# Designing a minibinder for a Rieske protein from Vulgatibacter

The target is an iron-sulfur cluster-binding protein of the Rieske family from Vulgatibacter.

Target sequence: MATNSTLVRLGTPDLAEGELRGYEPEGGRLVCLAKVDGAYLAVDDWCNHAGCLLSAGWIERREGRPMVVCPCHEIGFDLETGKNLVAPEICGDQQAFRVVEEGGILFAEIAEREER

Starting minibinder sequence: GYSPRIKMNIALMLVMIYLRERGIHISYKEARRIFEKELSERLIEKIVNVFEKLKEENGGKYIPKSRVRRLMEDEELREFFEKAYEKVKKLKQ

Predicted complex (target, then binder):
């Protein structure tokens, strides 16, 4: 099955190291952007467990992996892959987005995913 | 319910979202440092009640930016959030 993707504009690359910032572009998809080790990483901001915002949480490392921690139940998701690192038996992974910089502006590449 | 720690986290999340709507970004760590002592148990309960109502109205899923203004329908919350905005605005000059 073919997949489609959309570039969603975030803004200029002005985050500090370790900063999280939430974006709510038109159309309702929420993006949590992080700056880790000089690179921009992005995941779906809407936590799959209870619908809190990951961008209101914080970043921790687990076995060297940067993860975002949801403030509501402290479930952590790998910022590179979206994988639930803390309690995979409770809820699924977040969708991770590739971050692209074009003309000094950051975009998240959001692919449609096949549902099971 | 939520534990007291999680209720604090929810309240701080709503403060952070409100500030973002007003153009100010702060981290969770900054929000906790500034507001942990400012958020009385009563204020936290009011904020959590708004949070739960917003989730229920949005199918239990997310809190869009436009709905955060529901915090302003309660006079005590309105006073708190406006003072919070002014406080952080001064700190960020």
């Amino acid at each position: 099955m073919a997949t489609n993707s959309t570039l969603v504009r975030l803004g200029t690359p002005d985050l500090a190291e370790g900063e999280l910032r939430g974006y709510e572009p038109e159309g309702g998809r929420l993006v949590c952007l992080a700056k880790v080790d000089g690179a921009y990483l992005a995941v779906d901001d809407w936590c799959n467990h209870a619908g809190c915002l990951l961008s209101a949480g914080w970043i921790e490392r687990r076995e060297g992996r940067p993860m975002v921690v949801c403030p509501c139940h402290e479930i952590g998701f790998d910022l590179e892959t979206g994988k639930n690192l803390v309690a995979p038996e409770i809820c699924g992974d977040q969708q991770a987005f590739r971050v692209v910089e074009e003309g000094g502006i950051l975009f998240a590449e959001i692919a449609e995913r096949e549902e099971r | 319910g939520y534990s007291p720690r999680i209720k604090m986290n929810i309240a701080l999340m709503l403060v952070m979202i409100y500030l973002r709507e007003r153009g100010i970004h702060i981290s969770y760590k900054e929000a906790r440092r500034i507001f942990e002592k400012e958020l009385s148990e009563r204020l936290i309960e009011k904020i959590v009640n708004v949070f739960e109502k917003l989730k229920e109205e949005n199918g239990g899923k997310y809190i869009p930016k436009s709905r955060v203004r529901r915090l302003m329908e309660d006079e005590e919350l309105r006073e708190f959030f406006e003072k919070a905005y002014e406080k952080v605005k001064k700190l960020k000059q």

All structures and binding effects described here are computed predictions that experiments would have to confirm.

## Tyrosine in place of Ile17

The first candidate has tyrosine in place of Ile17, in the binder's first helix, and its predicted affinity is about the same as that of the starting design. Like isoleucine, the tyrosine rests against target Leu53, and it adds a hydrogen bond to target Glu24. Elsewhere, binder Pro64 gains contact with target Leu30, while binder His25 loses its hydrogen bond and packing with target Glu19. These gains and losses may cancel. The starting design remains the current lead.

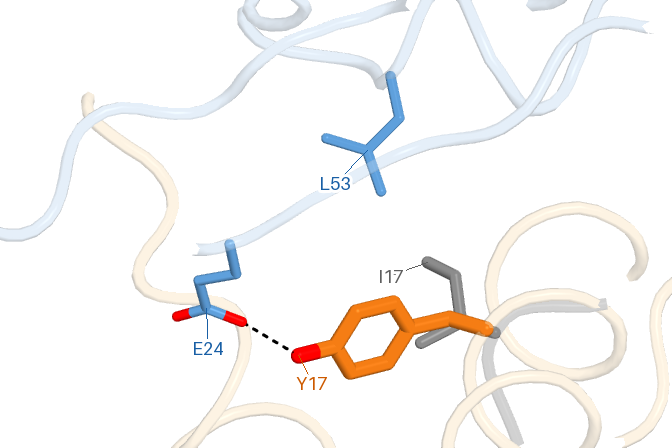
Tyrosine in place of Ile17 beside target Glu24 and Leu53, with the old side chain in gray, the new one in orange and target residues in blue. These views use one predicted model apiece and draw its polar contacts as dashes; the text follows the consensus of the predictions, so the two can differ.

## Arginine in place of Lys61

Arginine in place of Lys61, in a binder loop, also performs on a par with the current lead in silico. Both long, positively charged side chains lie against target Trp46. The backbone hydrogen bond from position 61 to that tryptophan disappears, as does the packing of binder His25 on target Glu19, but binder Ile63 comes into contact with Trp46. Lysine is kept.

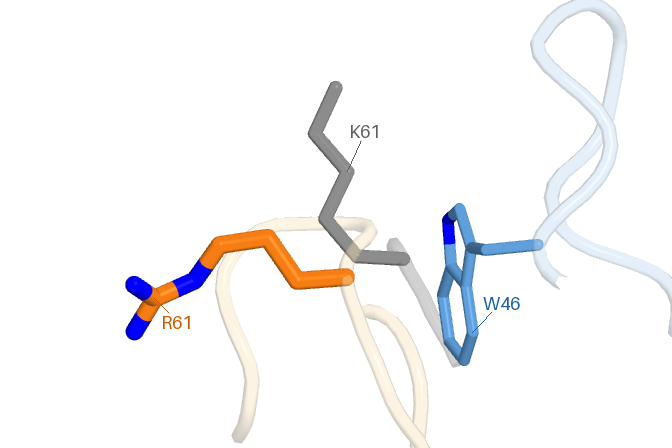
Arginine in place of Lys61, shown with target Trp46.

## Threonine in place of Asn9

With threonine in place of Asn9, in the first helix, the candidate is expected to lose a great deal of affinity. The asparagine fits against target Pro71 and forms a hydrogen bond to its backbone. The mutant cannot be placed on the target with confidence, so its own contacts are unknown. Threonine is polar too, but its shorter, branched side chain probably cannot reach the same partner. The mutation is discarded.

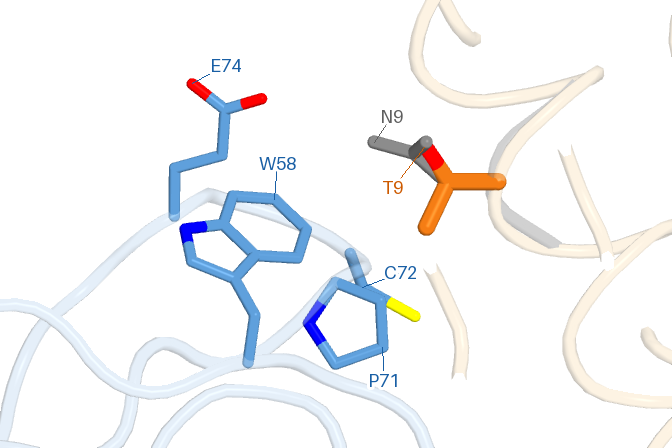
Threonine in place of Asn9, overlaid on the earlier design's pose, with target Trp58, Pro71, Cys72 and Glu74.

## Glutamine in place of Met13

One helical turn further along, glutamine in place of Met13 underperforms the current lead in silico. Methionine nestles among target Cys52, Leu53, Ala56 and Cys72, a largely nonpolar patch that suits a flexible hydrophobic side chain. The glutamine candidate has no reliable binding pose. A plausible explanation is that an amide, though similar in length, gives up favorable interactions with water and finds little to replace them here. Met13 stays.

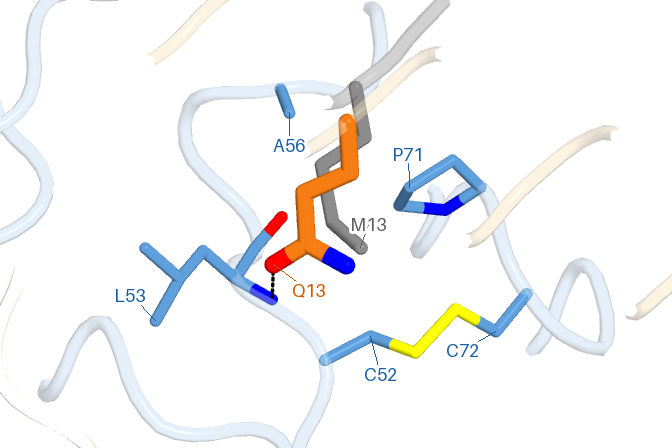
Glutamine in place of Met13, shown with target Cys52, Leu53, Ala56, Pro71 and Cys72.

## Methionine in place of Arg5

Methionine in place of Arg5, near the beginning of the first helix, is expected to reduce affinity sharply. The arginine forms a salt bridge with target Glu74, which an uncharged methionine cannot reproduce. How the mutant would sit on the target is uncertain, but the size of the setback suggests that this charge pair helps anchor the helix. Arginine is retained.

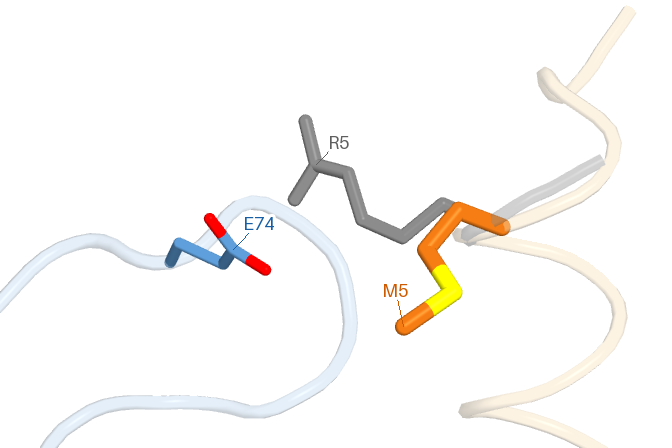
Methionine in place of Arg5, superimposed on the earlier design's pose, with target Glu74.

## Asparagine in place of Tyr62

The candidate with asparagine in place of Tyr62, a loop residue, underperforms in silico. In the current lead, the tyrosine leans against target Leu30 and Trp46, whereas the mutant yields no dependable pose. A small polar amide is likely a poor partner for these hydrophobic side chains. The mutation is not carried forward.

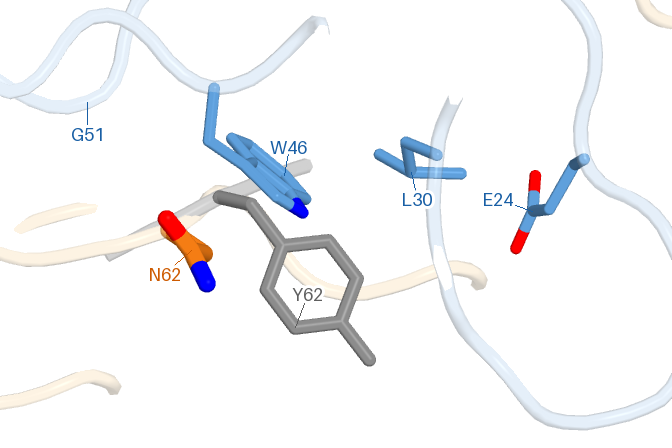
Asparagine in place of Tyr62, shown with target Glu24, Leu30, Trp46 and Gly51.

## Arginine in place of Asn9

Putting arginine in place of Asn9 is expected to reduce affinity, and the candidate is set aside. Its binding arrangement is too uncertain to interpret. Arginine can donate hydrogen bonds, but it is much longer than asparagine and may be unable to offer one to the backbone of target Pro71 while fitting closely against that residue.

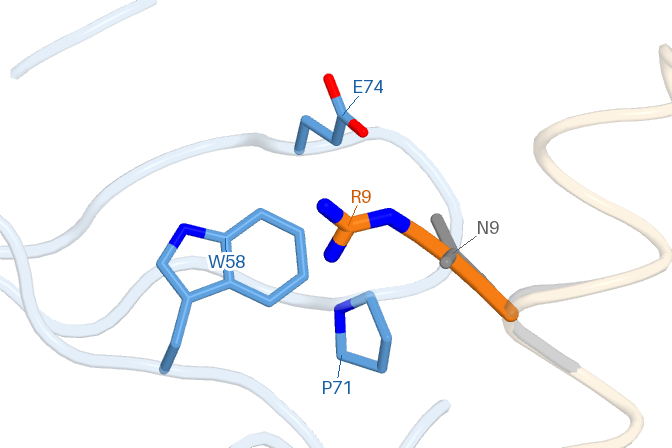
Arginine in place of Asn9, laid over the earlier design's pose, with target Trp58, Pro71 and Glu74.

## Aspartate in place of Asn9

Aspartate in place of Asn9 underperforms by a wide margin in silico, and no trustworthy pose emerges. The two residues have nearly the same shape, which points to chemistry as the cause. Asparagine's amide can donate a hydrogen bond to the backbone carbonyl of target Pro71, and a charged carboxylate cannot. The negative charge may also be repelled by nearby target Glu74. The current lead is unchanged.

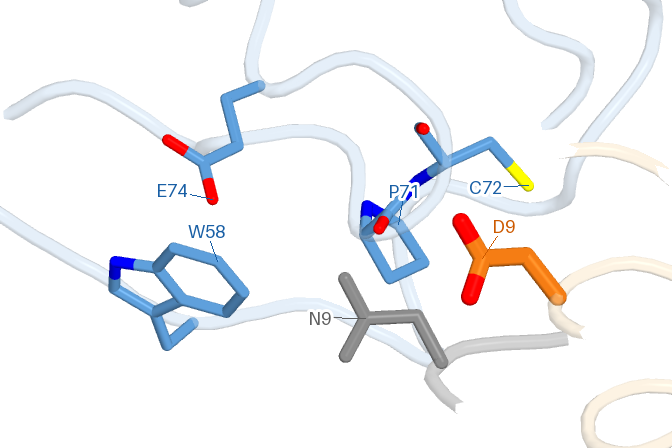
Aspartate in place of Asn9, shown with target Trp58, Pro71, Cys72 and Glu74.

## Tyrosine in place of Ile10

Lower affinity is expected for the candidate carrying tyrosine in place of Ile10, in the first helix. The isoleucine only grazes target Cys72, and the tyrosine mutant has no well-defined position on the target. So light a contact does little to explain the result, although the larger ring may crowd the interface. Isoleucine is kept.

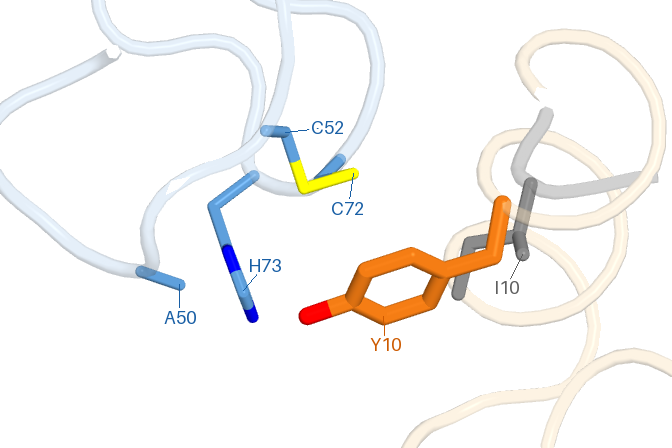
Tyrosine in place of Ile10, shown with target Ala50, Cys52, Cys72 and His73.

## Tyrosine in place of Asn9

Tyrosine in place of Asn9 is expected to reduce affinity greatly and is not adopted. Again the candidate lacks a reliable pose. A bulky ring would hold its hydroxyl far from where asparagine's amide meets target Pro71. Together with threonine, arginine and aspartate, this result suggests that the position needs both the right reach and a hydrogen bond donor.

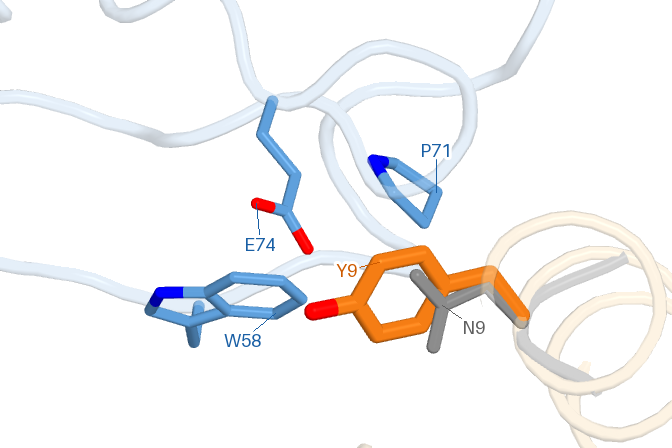
Tyrosine in place of Asn9, overlaid on the earlier design's pose, with target Trp58, Pro71 and Glu74.

## Serine in place of Lys65

Serine in place of Lys65, in the binder's fourth helix, outperforms the current lead in silico. The lysine lies against target Glu24 and hydrogen bonds to it through the binder backbone, but forms no salt bridge despite its opposite charge. Serine preserves the backbone bond and adds a second through its hydroxyl. A short side chain seems better placed to engage a glutamate already held close to the main chain.

The gain comes even though binder His25 loses its packing on target Glu19 and its hydrogen bond to the backbone of target Leu20. This candidate becomes the current lead.

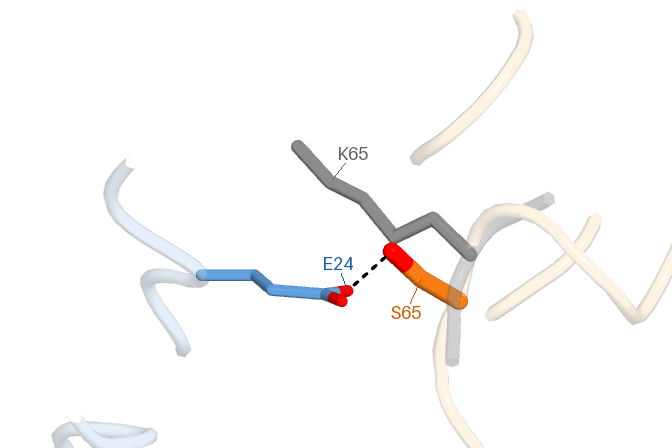
Serine in place of Lys65, shown with target Glu24.

## Isoleucine in place of Lys61

On the Ser65 background, isoleucine in place of Lys61 is expected to reduce affinity. The binder shifts on the target, and where lysine touches target Trp46, isoleucine meets target Tyr23 instead. Binder Arg20 and Tyr28 lose their contacts with target Gly22 and Gly57, respectively. A close approach between like charges, binder Glu21 and target Glu24, also disappears, but without a net benefit. Isoleucine branches right beside the backbone and may suit this loop less well than lysine or arginine. The mutation is dropped.

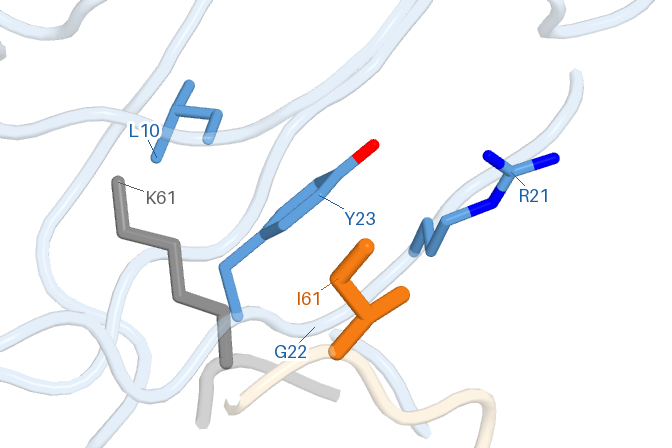
Isoleucine in place of Lys61, with the earlier binder laid onto the new pose and target Leu10, Arg21, Gly22 and Tyr23 drawn.

## Proline in place of Tyr62

The candidate with proline in place of Tyr62 is expected to enhance affinity. In the current lead, the tyrosine now only brushes target Leu30, Trp46 and Gly51. Proline makes just a light contact with Trp46, while binder Arg67 gains a hydrogen bond to the backbone of target Gly51.

Direct packing hardly accounts for the improvement. Proline restricts the backbone and may hold the loop in a useful shape. It also keeps the position nonpolar, unlike the asparagine tried earlier. The current lead now carries Pro62 and Ser65.

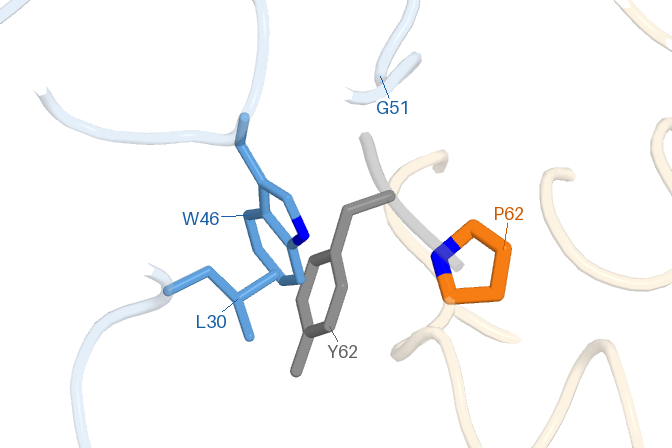
Proline in place of Tyr62, shown with target Leu30, Trp46 and Gly51.

## Glutamine in place of Met16

Glutamine in place of Met16, in the first helix, outperforms the current lead in silico. Methionine simply rests on target Ala56. Glutamine keeps that contact and adds a hydrogen bond to the alanine's backbone. Around it, binder Tyr2 gains packing with target His73, binder Pro62 meets target Leu30, and binder Arg20 trades contact with target Gly22 for a hydrogen bond to target Ser55. Binder Ile63 and Pro64 lose their contacts with target Trp46 and Glu24, respectively.

The same exchange is unfavorable at binder position 13. The likely difference is that position 13 sits amid nonpolar side chains, whereas position 16 offers the amide a backbone partner. Gln16 joins the current lead.

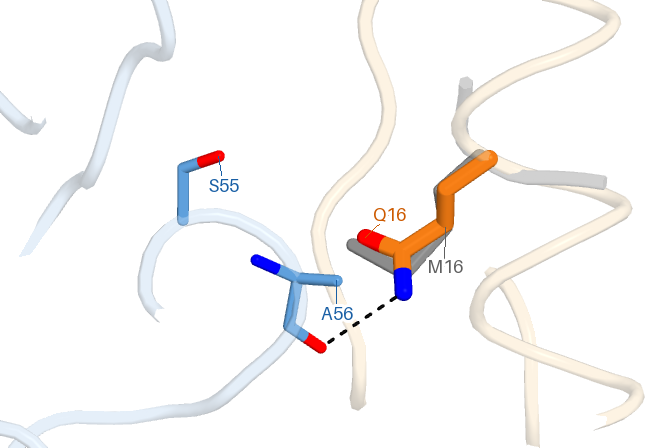
Glutamine in place of Met16, shown with target Ser55 and Ala56.

## Isoleucine in place of Phe80

Isoleucine in place of Phe80, in the binder's fifth helix, underperforms in silico. Neither residue makes a consistent contact with the target, so the interface offers no explanation. The smaller side chain may weaken packing within the binder itself. Phenylalanine is retained.

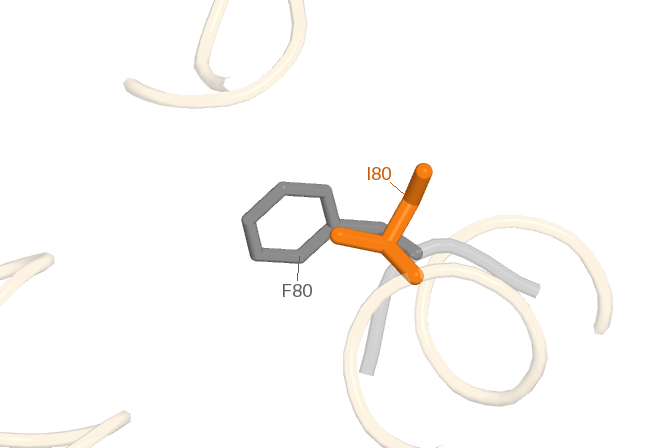
Isoleucine in place of Phe80, with no target residue close enough to be drawn.

## Glycine in place of Lys61

Glycine in place of Lys61 is expected to leave affinity essentially unchanged. Both residues make only marginal contact with target Trp46. Elsewhere, binder Arg20 exchanges its hydrogen bond to target Ser55 for a salt bridge with target Asp45. The lysine side chain thus appears to contribute little here, which supports the idea that isoleucine's drawback is its shape. The current lead keeps Lys61.

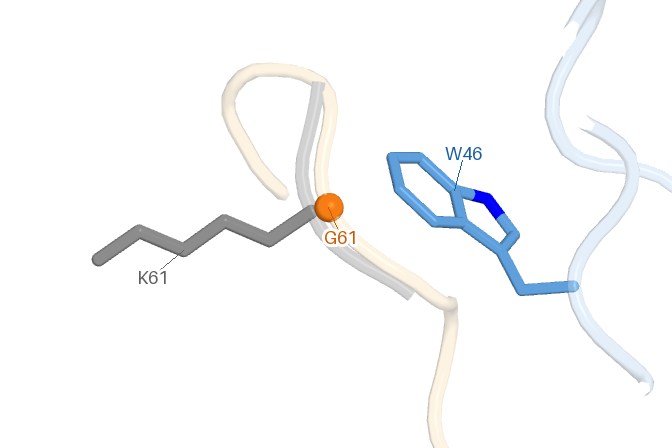
Glycine in place of Lys61, shown with target Trp46.

## The final design

The best design combines glutamine in place of Met16, proline in place of Tyr62 and serine in place of Lys65. It outperforms the starting design by a large margin in silico, and its interface is predicted with confidence.

Final minibinder sequence: GYSPRIKMNIALMLVQIYLRERGIHISYKEARRIFEKELSERLIEKIVNVFEKLKEENGGKPIPSSRVRRLMEDEELREFFEKAYEKVKKLKQ

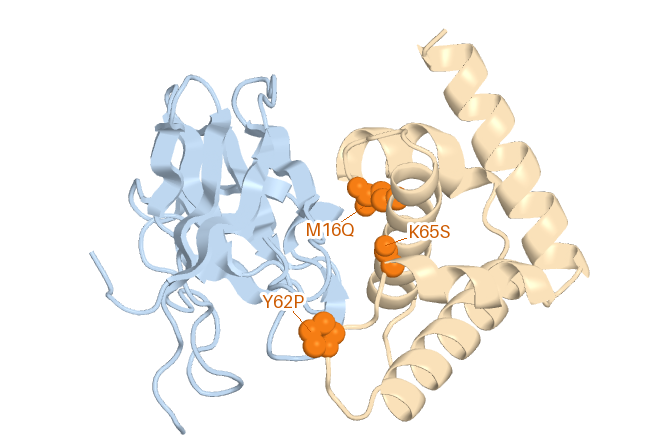
The final complex, with the target in pale blue, the binder in pale orange and the side chains that differ from the start as orange spheres.

## What this target wants from a binder

The predictions favor an interface built on the binder's first helix. Position 5 calls for a positive charge opposite target Glu74. Position 9 favors asparagine, whose compact amide bonds to the backbone of target Pro71 and, in the final design, to Glu74 as well. Position 13 needs a hydrophobic side chain such as methionine among target Cys52, Leu53, Ala56 and Cys72, while position 16 benefits from a glutamine that reaches the Ala56 backbone. Position 17 accepts either isoleucine or tyrosine against target Leu53.

A second region favors proline at binder position 62, beside target Leu30 and Trp46, and serine at position 65, hydrogen bonded to target Glu24. Binder Ile6, Arg20, Tyr28, Phe51 and Lys55 also contact the target, but their preferences are untested.

The predictions argue most strongly against removing the charge of binder Arg5 or replacing Asn9 with a shorter, aromatic or acidic residue. They also disfavor arginine at binder position 9, tyrosine at 10, polar amides at 13 and 62, and isoleucine at the otherwise tolerant position 61. Binder Phe80 is best kept, even though it lies away from the interface.